Side-chain swaps in a nanobody against a TfoX/Sxy family protein

The target was a TfoX/Sxy family protein from the Terrabacteria group.

Target sequence: MAYDELLAKRVQKTLAACGLEFIERKMFGGIAFMLNGNMCCGIIQDELVLRVGRETAREMIQDDHIRTMDFTGRPMHGFVMVEAEALMNNNSLFEWLEPAISFASSLPPK

Starting nanobody, numbered sequentially like the target: DVQLQESGGGLVQAGGSLRLSCAASGSDTDIPLMGWWRQAPGKEREFVARITKRGTILLADSVKGRFTISIDSAENTLALQMNRLKPEDTAVYYCFALSDGDYWGQGTQVTVSS

Structure prediction before any mutation:
């Protein structure tokens, strides 16, 4: 098992509640949620992956609970990971997802 | 917690207009997302429109160009302006808020006669 299924259900419900149509795909040893063919967010083990773009990622990593994503020894520019502790202490998963939803929505459909 | 109360439903002829309102109250008035869903007889509840506290709007394809969603932050009131109504728009319309959980109103009936 490569990702927390309960967290995945929370993400699924939140995206659906926003009226978003998405596709789930296995990626990076976890699960990814695709909006119009563009990766929006995902889960690796118990951490939330957010695609927010380079500028927003630089701003977000100033939070102790957020770090840059590194896959196979290469930095994943524009991606951040949110630690499980931050997700447990936040009552609104939507607020965590919002920058990623905004970024994915700004991209051309694929 | 959040409490939602809809108003403005009714009977209207095809081509007509209605304006739905939803008043939000309770201890948590900082709501990240509010919207409208609807349920026609024999169908599952379907998304209509939503607006975030940052002003980002999404409308279902079936209502684009006909419906407008807005929020009056001073009165914490969500509105849905429904123009050029069709019989297919007949449904119970539910106000929805996404905060620390899912909050739903009791629904208001909209009936569009041909």
């Amino acid at each position: 098992m490569a990702y927390d299924e309960l967290l995945a259900k929370r993400v699924q419900k939140t995206l659906a509640a926003c009226g978003l149509e998405f596709i789930e795909r296995k990626m990076f040893g976890g699960i990814a949620f695709m909006l119009n063919g563009n990766m929006c967010c995902g889960i690796i083990q118990d951490e939330l992956v957010l695609r927010v773009g380079r500028e927003t990622a630089r701003e977000m990593i100033q939070d102790d609970h957020i770090r840059t994503m590194d896959f196979t020894g290469r930095p994943m520019h524009g991606f951040v990971m949110v630690e499980a502790e931050a997700l447990m202490n936040n009552n609104s998963l939507f607020e965590w997802l919002e920058p990623a939803i905004s970024f994915a929505s700004s991209l051309p459909p694929k | 917690d959040v409490q939602l109360q809809e108003s403005g439903g009714g009977l209207v002829q095809a081509g007509g207009s209605l304006r739905l309102s939803c008043a939000a109250s309770g201890s948590d008035t900082d709501i990240p997302l509010m919207g409208w869903w609807r349920q026609a007889p024999g169908k599952e509840r379907e998304f209509v429109a939503r607006i975030t506290k940052r002003g980002t709007i999404l409308l279902a394809d079936s209502v684009k160009g006909r419906f407008t969603i807005s929020i009056d932050s001073a009165e914490n009131t969500l509105a849905l302006q429904m123009n050029r109504l069709k019989p297919e728009d007949t449904a119970v319309y539910y106000c929805f808020a996404l905060s620390d959980g899912d909050y739903w109103g009791q629904g208001t009936q909209v009936t569009v006669s041909s």

All structures and binding effects here were predicted by computation, and none was measured.

The first design carried R50H/L98K. The binder's R50, in CDR2, had hydrogen-bonded to the backbone of target C18, and its L98, in CDR3, had packed on target F94. Predicted binding was greatly reduced, and no reliable pose emerged. Histidine may have been too short to reach the backbone, or lysine too polar for the aromatic surface.

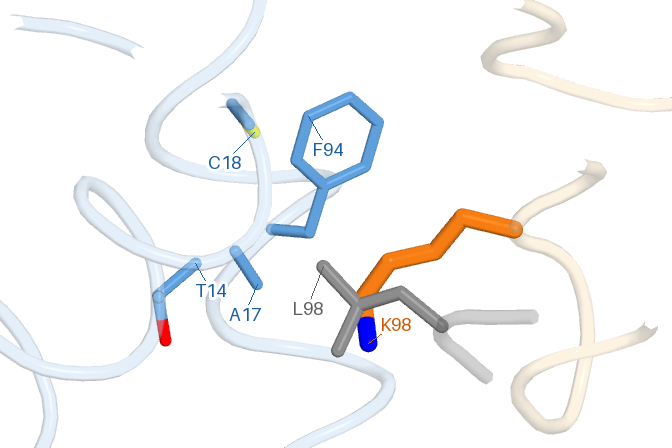
L98K near target T14, A17, C18 and F94, with the old side chain gray, the new one orange and target residues blue. Each close-up shows one of several predicted models, with close polar atoms joined by dashes; a bond that most other predictions lack is treated as absent in the text.

Again from the starting nanobody, R50K/D100G replaced the same arginine and a CDR3 aspartate without a steady contact. The modelled interaction became much weaker, and the binder's placement was uncertain. Lysine kept the charge, so arginine's reach and hydrogen-bonding geometry may have mattered, although glycine could also have loosened CDR3.

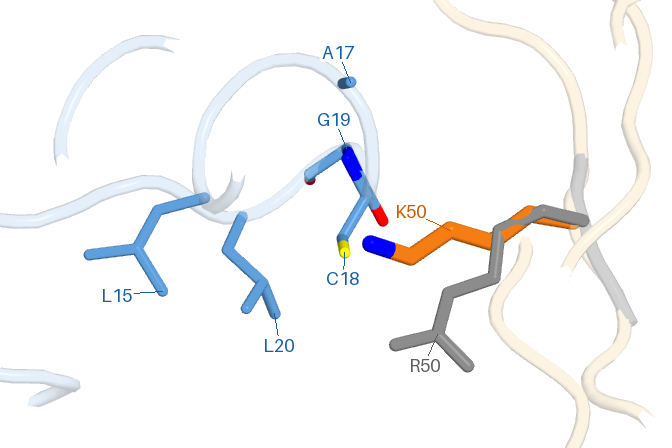
R50K, laid onto the earlier pose, near target C18 and G19.

P32S/R50Y/D100Y changed those two positions and a CDR1 proline that lay against target F94 and E95. Predicted binding fell sharply, with no dependable pose. Losing R50 was common to all these designs, suggesting that it anchored the binder, though it was never swapped alone.

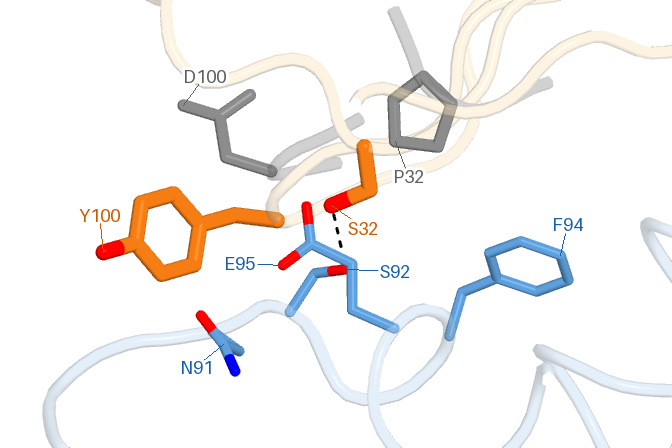
P32S and D100Y near target N91, S92, F94 and E95.

In L33A/D100S/G101D, the CDR1 leucine had touched target C18 and F94, while neither CDR3 residue had a steady partner. The modelled interaction got weaker. D101 formed a salt bridge with target K13, but A33 reached only F94, and the binder's L58 left target G19. Lost nonpolar packing may have outweighed the new charge pair.

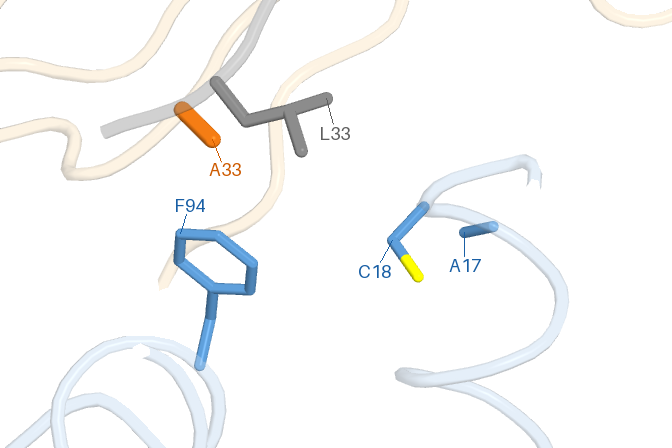
L33A near target A17, C18 and F94.

T52S/D100E trimmed a CDR2 threonine resting on target F94 and lengthened the unpartnered aspartate. Predicted binding was essentially unchanged, so the starting nanobody remained the best design so far. S52 kept F94 and hydrogen-bonded to target E98, but E100 found no partner, and small packing gains and losses elsewhere perhaps cancelled.

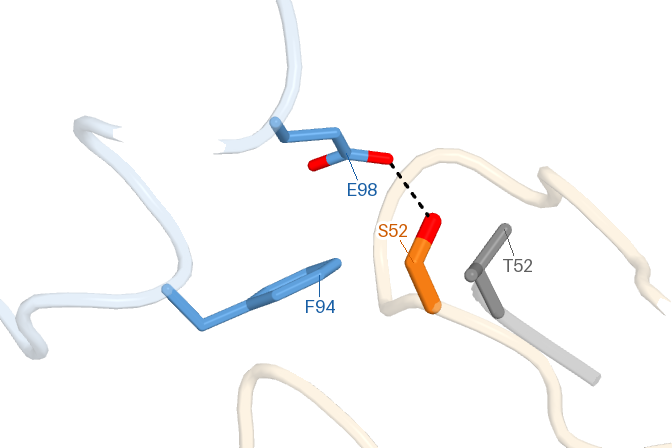
T52S near target F94 and E98.

L98H/G101E replaced the leucine on target F94 and the contact-free glycine in CDR3. Predicted binding improved, making this the best design so far. H98 lay against target K13, T14 and A17, while E101 formed a salt bridge with K13. CDR3 had gained a polar hold on this helix, which probably helped, although neither swap was tested alone.

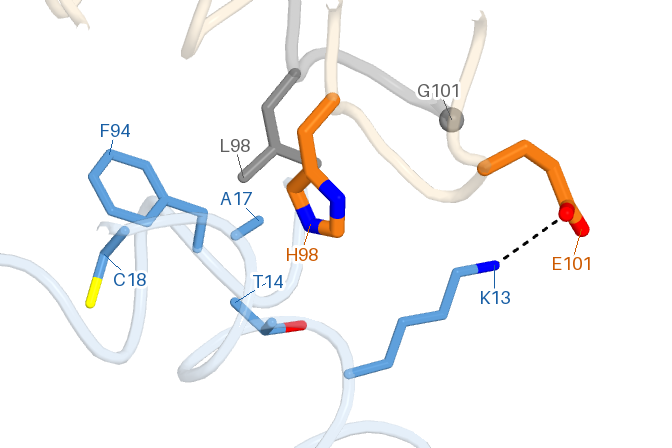
L98H and G101E near target K13, T14, A17 and F94.

On that new base came T52I/L58N in CDR2, where T52 had touched target F94 and L58 had covered the target's G19 and L20. The modelled interaction was far weaker, and no trustworthy pose was found. Isoleucine may have crowded its site, or asparagine may have been too polar to cover the loop.

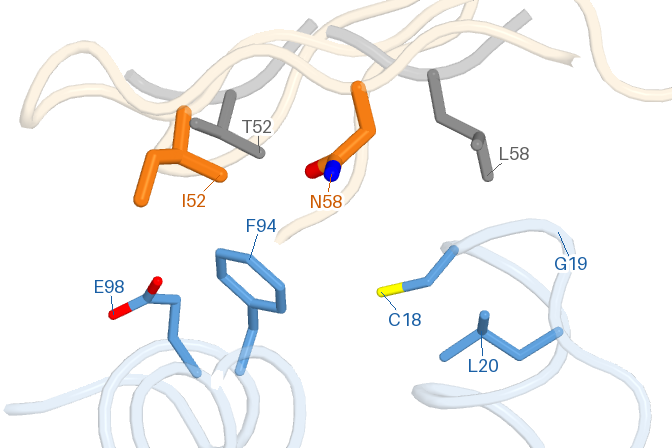
T52I and L58N near target G19, L20, F94 and E98.

T52W/T56N/H98P altered the threonine on target F94, another that grazed target E98, and the histidine on the target's K13 helix. Predicted binding was reduced. W52 spread over target C18, F94 and E98, and N56 remained peripheral. P98 touched target A17 and F94 but left K13 and T14. That loss, or proline's constraint on the backbone, may have cost more than tryptophan supplied.

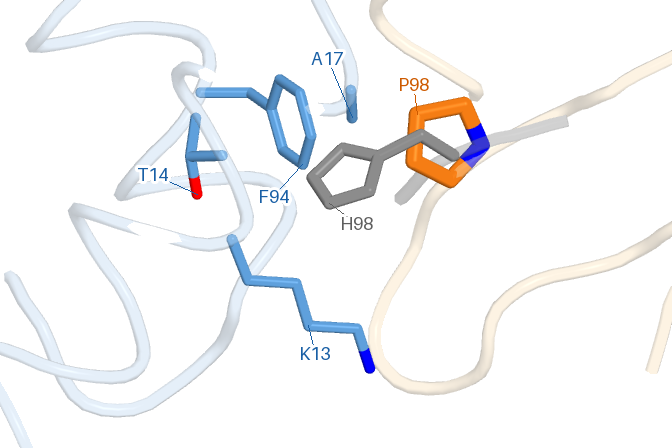
H98P near target K13, T14, A17 and F94.

R54K/H98I exchanged a CDR2 arginine at the fringe of target E98 and the histidine touching target K13, T14 and A17. The modelled interaction weakened greatly. K54 packed on target E98, but I98 retained only A17. In this loop arrangement, isoleucine apparently covered the helix less well than histidine.

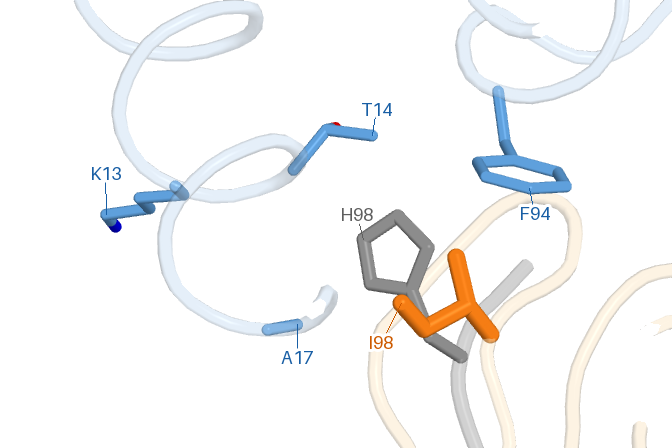
H98I near target K13, T14, A17 and F94.

T52S/D100E was then applied to the L98H/G101E design, in which T52 rested on target F94 and D100 only brushed target R10, K13, S92 and L93. Predicted binding improved, and this became the best design so far. S52 and T56 both hydrogen-bonded to target E98, and E100 formed a salt bridge with R10. The earlier CDR3 swaps had probably positioned the loop so that the longer acid could now reach a partner.

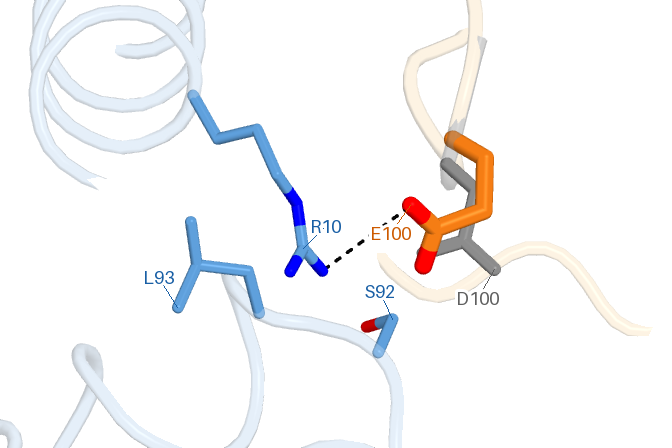
D100E near target R10, S92 and L93.

From there, L33Y/F96M/E101Y changed the leucine on target A17 and F94, the CDR3 phenylalanine on A17, and the glutamate paired with target K13. Predicted binding dropped steeply, leaving no credible pose. Tyrosine could not replace the charge at 101, and the other swaps may have spoiled the close fit around the small target alanine.

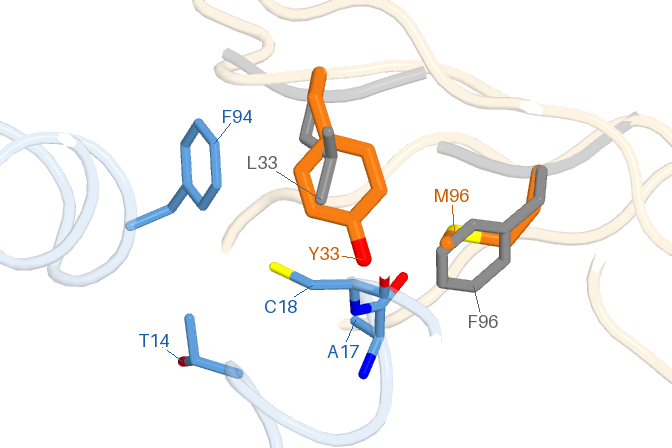
L33Y and F96M, laid onto the earlier pose, near target A17, C18 and F94.

T56K/E100T replaced the binder's hydrogen-bond partner for target E98 and its salt-bridge partner for target R10. The modelled interaction got much weaker. K56 hardly reached target E98, despite their opposite charges. T100 made a backbone hydrogen bond with target N91, while the binder's E101 lost K13 and its H98 lost a hydrogen bond to target T14. CDR3 had apparently shifted without gaining enough in return.

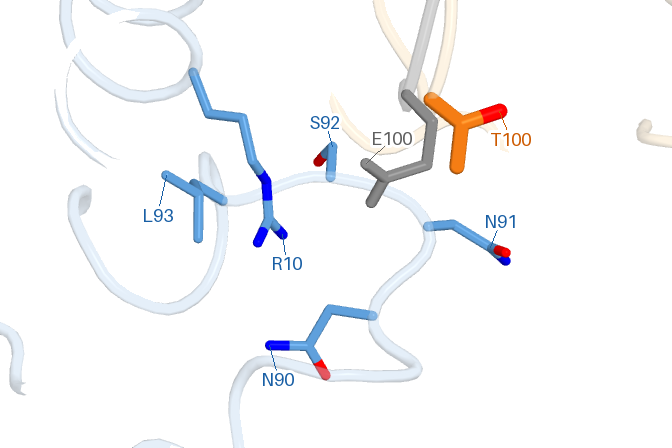
E100T near target R10, N90 and N91.

D30N/H98I neutralized a CDR1 aspartate with no steady contact and removed the histidine that packed on the target's K13 helix and bonded to T14. Predicted binding was greatly reduced. N30 hydrogen-bonded to target E95, but the binder's K53 lost its salt bridge there, and T56 lost target E98. I98 again touched only target A17, so weakened contacts in both CDR2 and CDR3 were plausible causes.

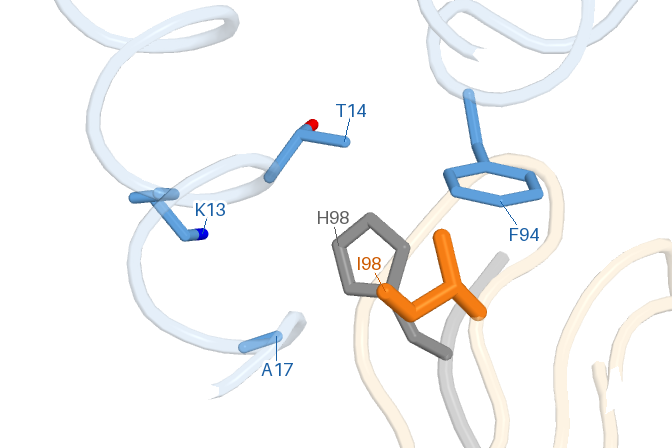
H98I near target K13, T14, A17 and F94.

L33I/R54G changed the leucine on target A17 and F94 and the arginine grazing target E98. A much weaker modelled interaction resulted. I33 kept only F94, G54 had no steady contact, and the binder's E101 parted from target K13. Isoleucine branches nearer the backbone and may have fitted less well, while glycine may have loosened CDR2.

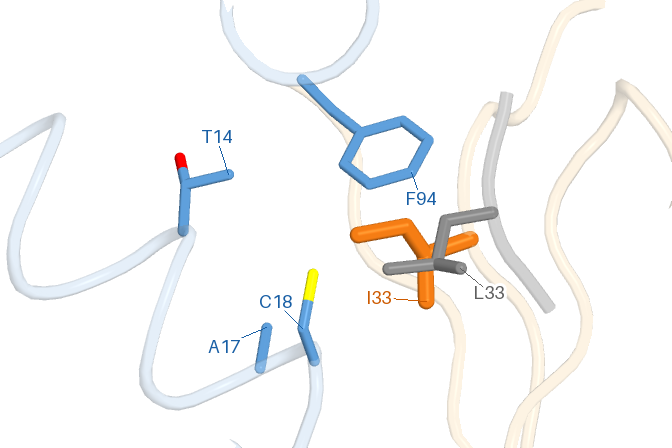
L33I near target A17, C18 and F94.

R54E/E101M reversed the charge bordering target E98 and removed the acid paired with target K13. Predicted binding declined sharply. M101 found no partner, and the binder's H98 lost its packing on K13 and its bond to target T14. E54 stayed at the edge of target E98, where repulsion may have compounded the loss of the salt bridge.

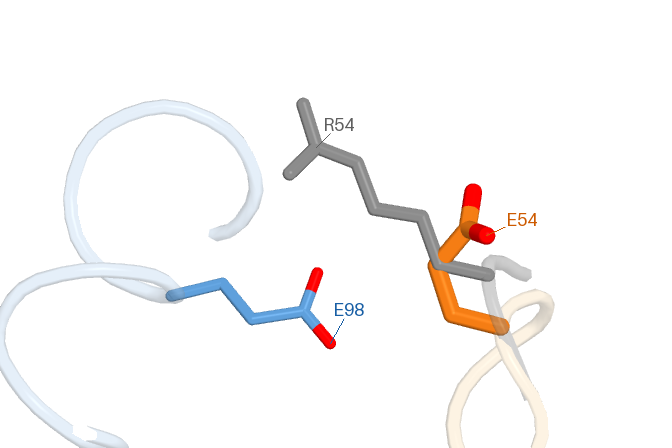
R54E near target E98.

In D30N/P32A/S99A, the proline had packed on target E95, while the aspartate and the CDR3 serine lacked steady contacts. The modelled interaction weakened. N30 touched target N91 and A32 touched F94, but A99 gained nothing. The binder's H98 loosened from target K13 and T14, and its E100 left R10, suggesting that CDR3 had slipped without finding another hold.

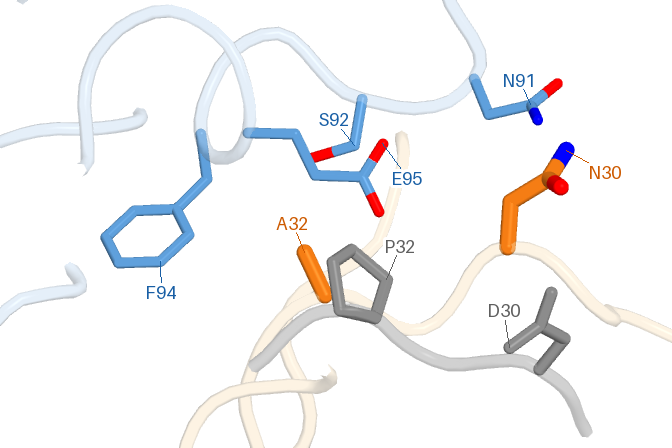
P32A and D30N near target N91, F94 and E95.

P32A/H98I/S99A replaced the proline on target E95, the histidine on target K13, T14 and A17, and the unpartnered serine. Predicted binding improved, and these swaps were kept. A32 packed on target N91, F94 and E95, I98 moved onto target N90 and F94, and A99 made a backbone hydrogen bond with N91, which the binder's D30 also engaged. The salt bridges to target R10 and K13 disappeared. Each swap had appeared in a weaker design, so the gain probably depended on their combination resettling CDR3 against the target's N89 to N91 stretch.

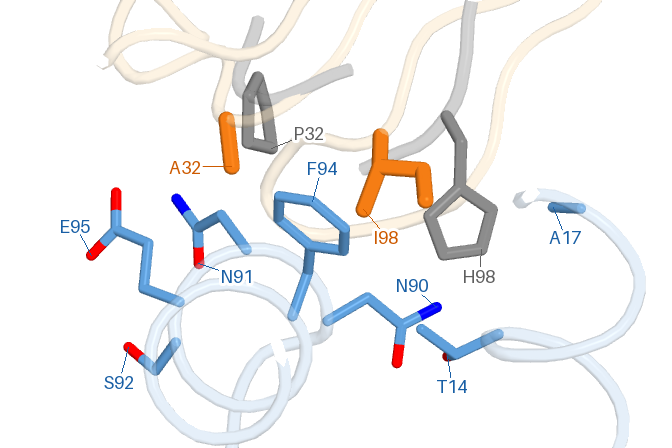
H98I and P32A near target N90, N91, F94 and E95.

That design was the best overall, with a confidently modelled interface and far stronger predicted binding than the start. It carried P32A/T52S/L98I/S99A/D100E/G101E.

Final sequence: DVQLQESGGGLVQAGGSLRLSCAASGSDTDIALMGWWRQAPGKEREFVARISKRGTILLADSVKGRFTISIDSAENTLALQMNRLKPEDTAVYYCFAIAEEDYWGQGTQVTVSS

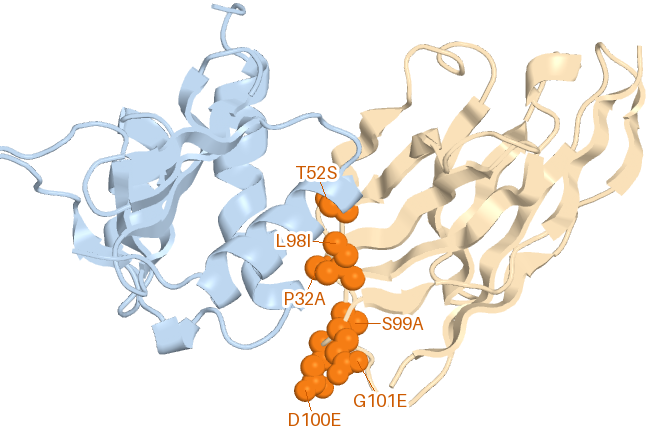
The final complex, with the target pale blue, the binder pale orange and side chains that differ from the start as orange spheres.

The predictions favor nonpolar cover for target F94, supplied by the binder's A32, L33 and I98, and for target A17 to L20, supplied by W37, F47, L58 and F96. They favor arginine at binder position 50 for the backbone of target C18, small hydroxyl side chains at 52 and 56 for target E98, and lysine at 53 for target E95.

For CDR3, they supported either H98 with glutamates reaching target R10 and K13 or, better, I98 and A99 alongside A32. In the latter arrangement, the backbone at 99 and 100, together with D30 and D102, hydrogen-bonded to target N90 and N91. The predictions argue against replacing R50, L33 or R54, adding bulk at 52, or giving up one CDR3 hold without establishing the other, though all these lessons came from swaps made in combination.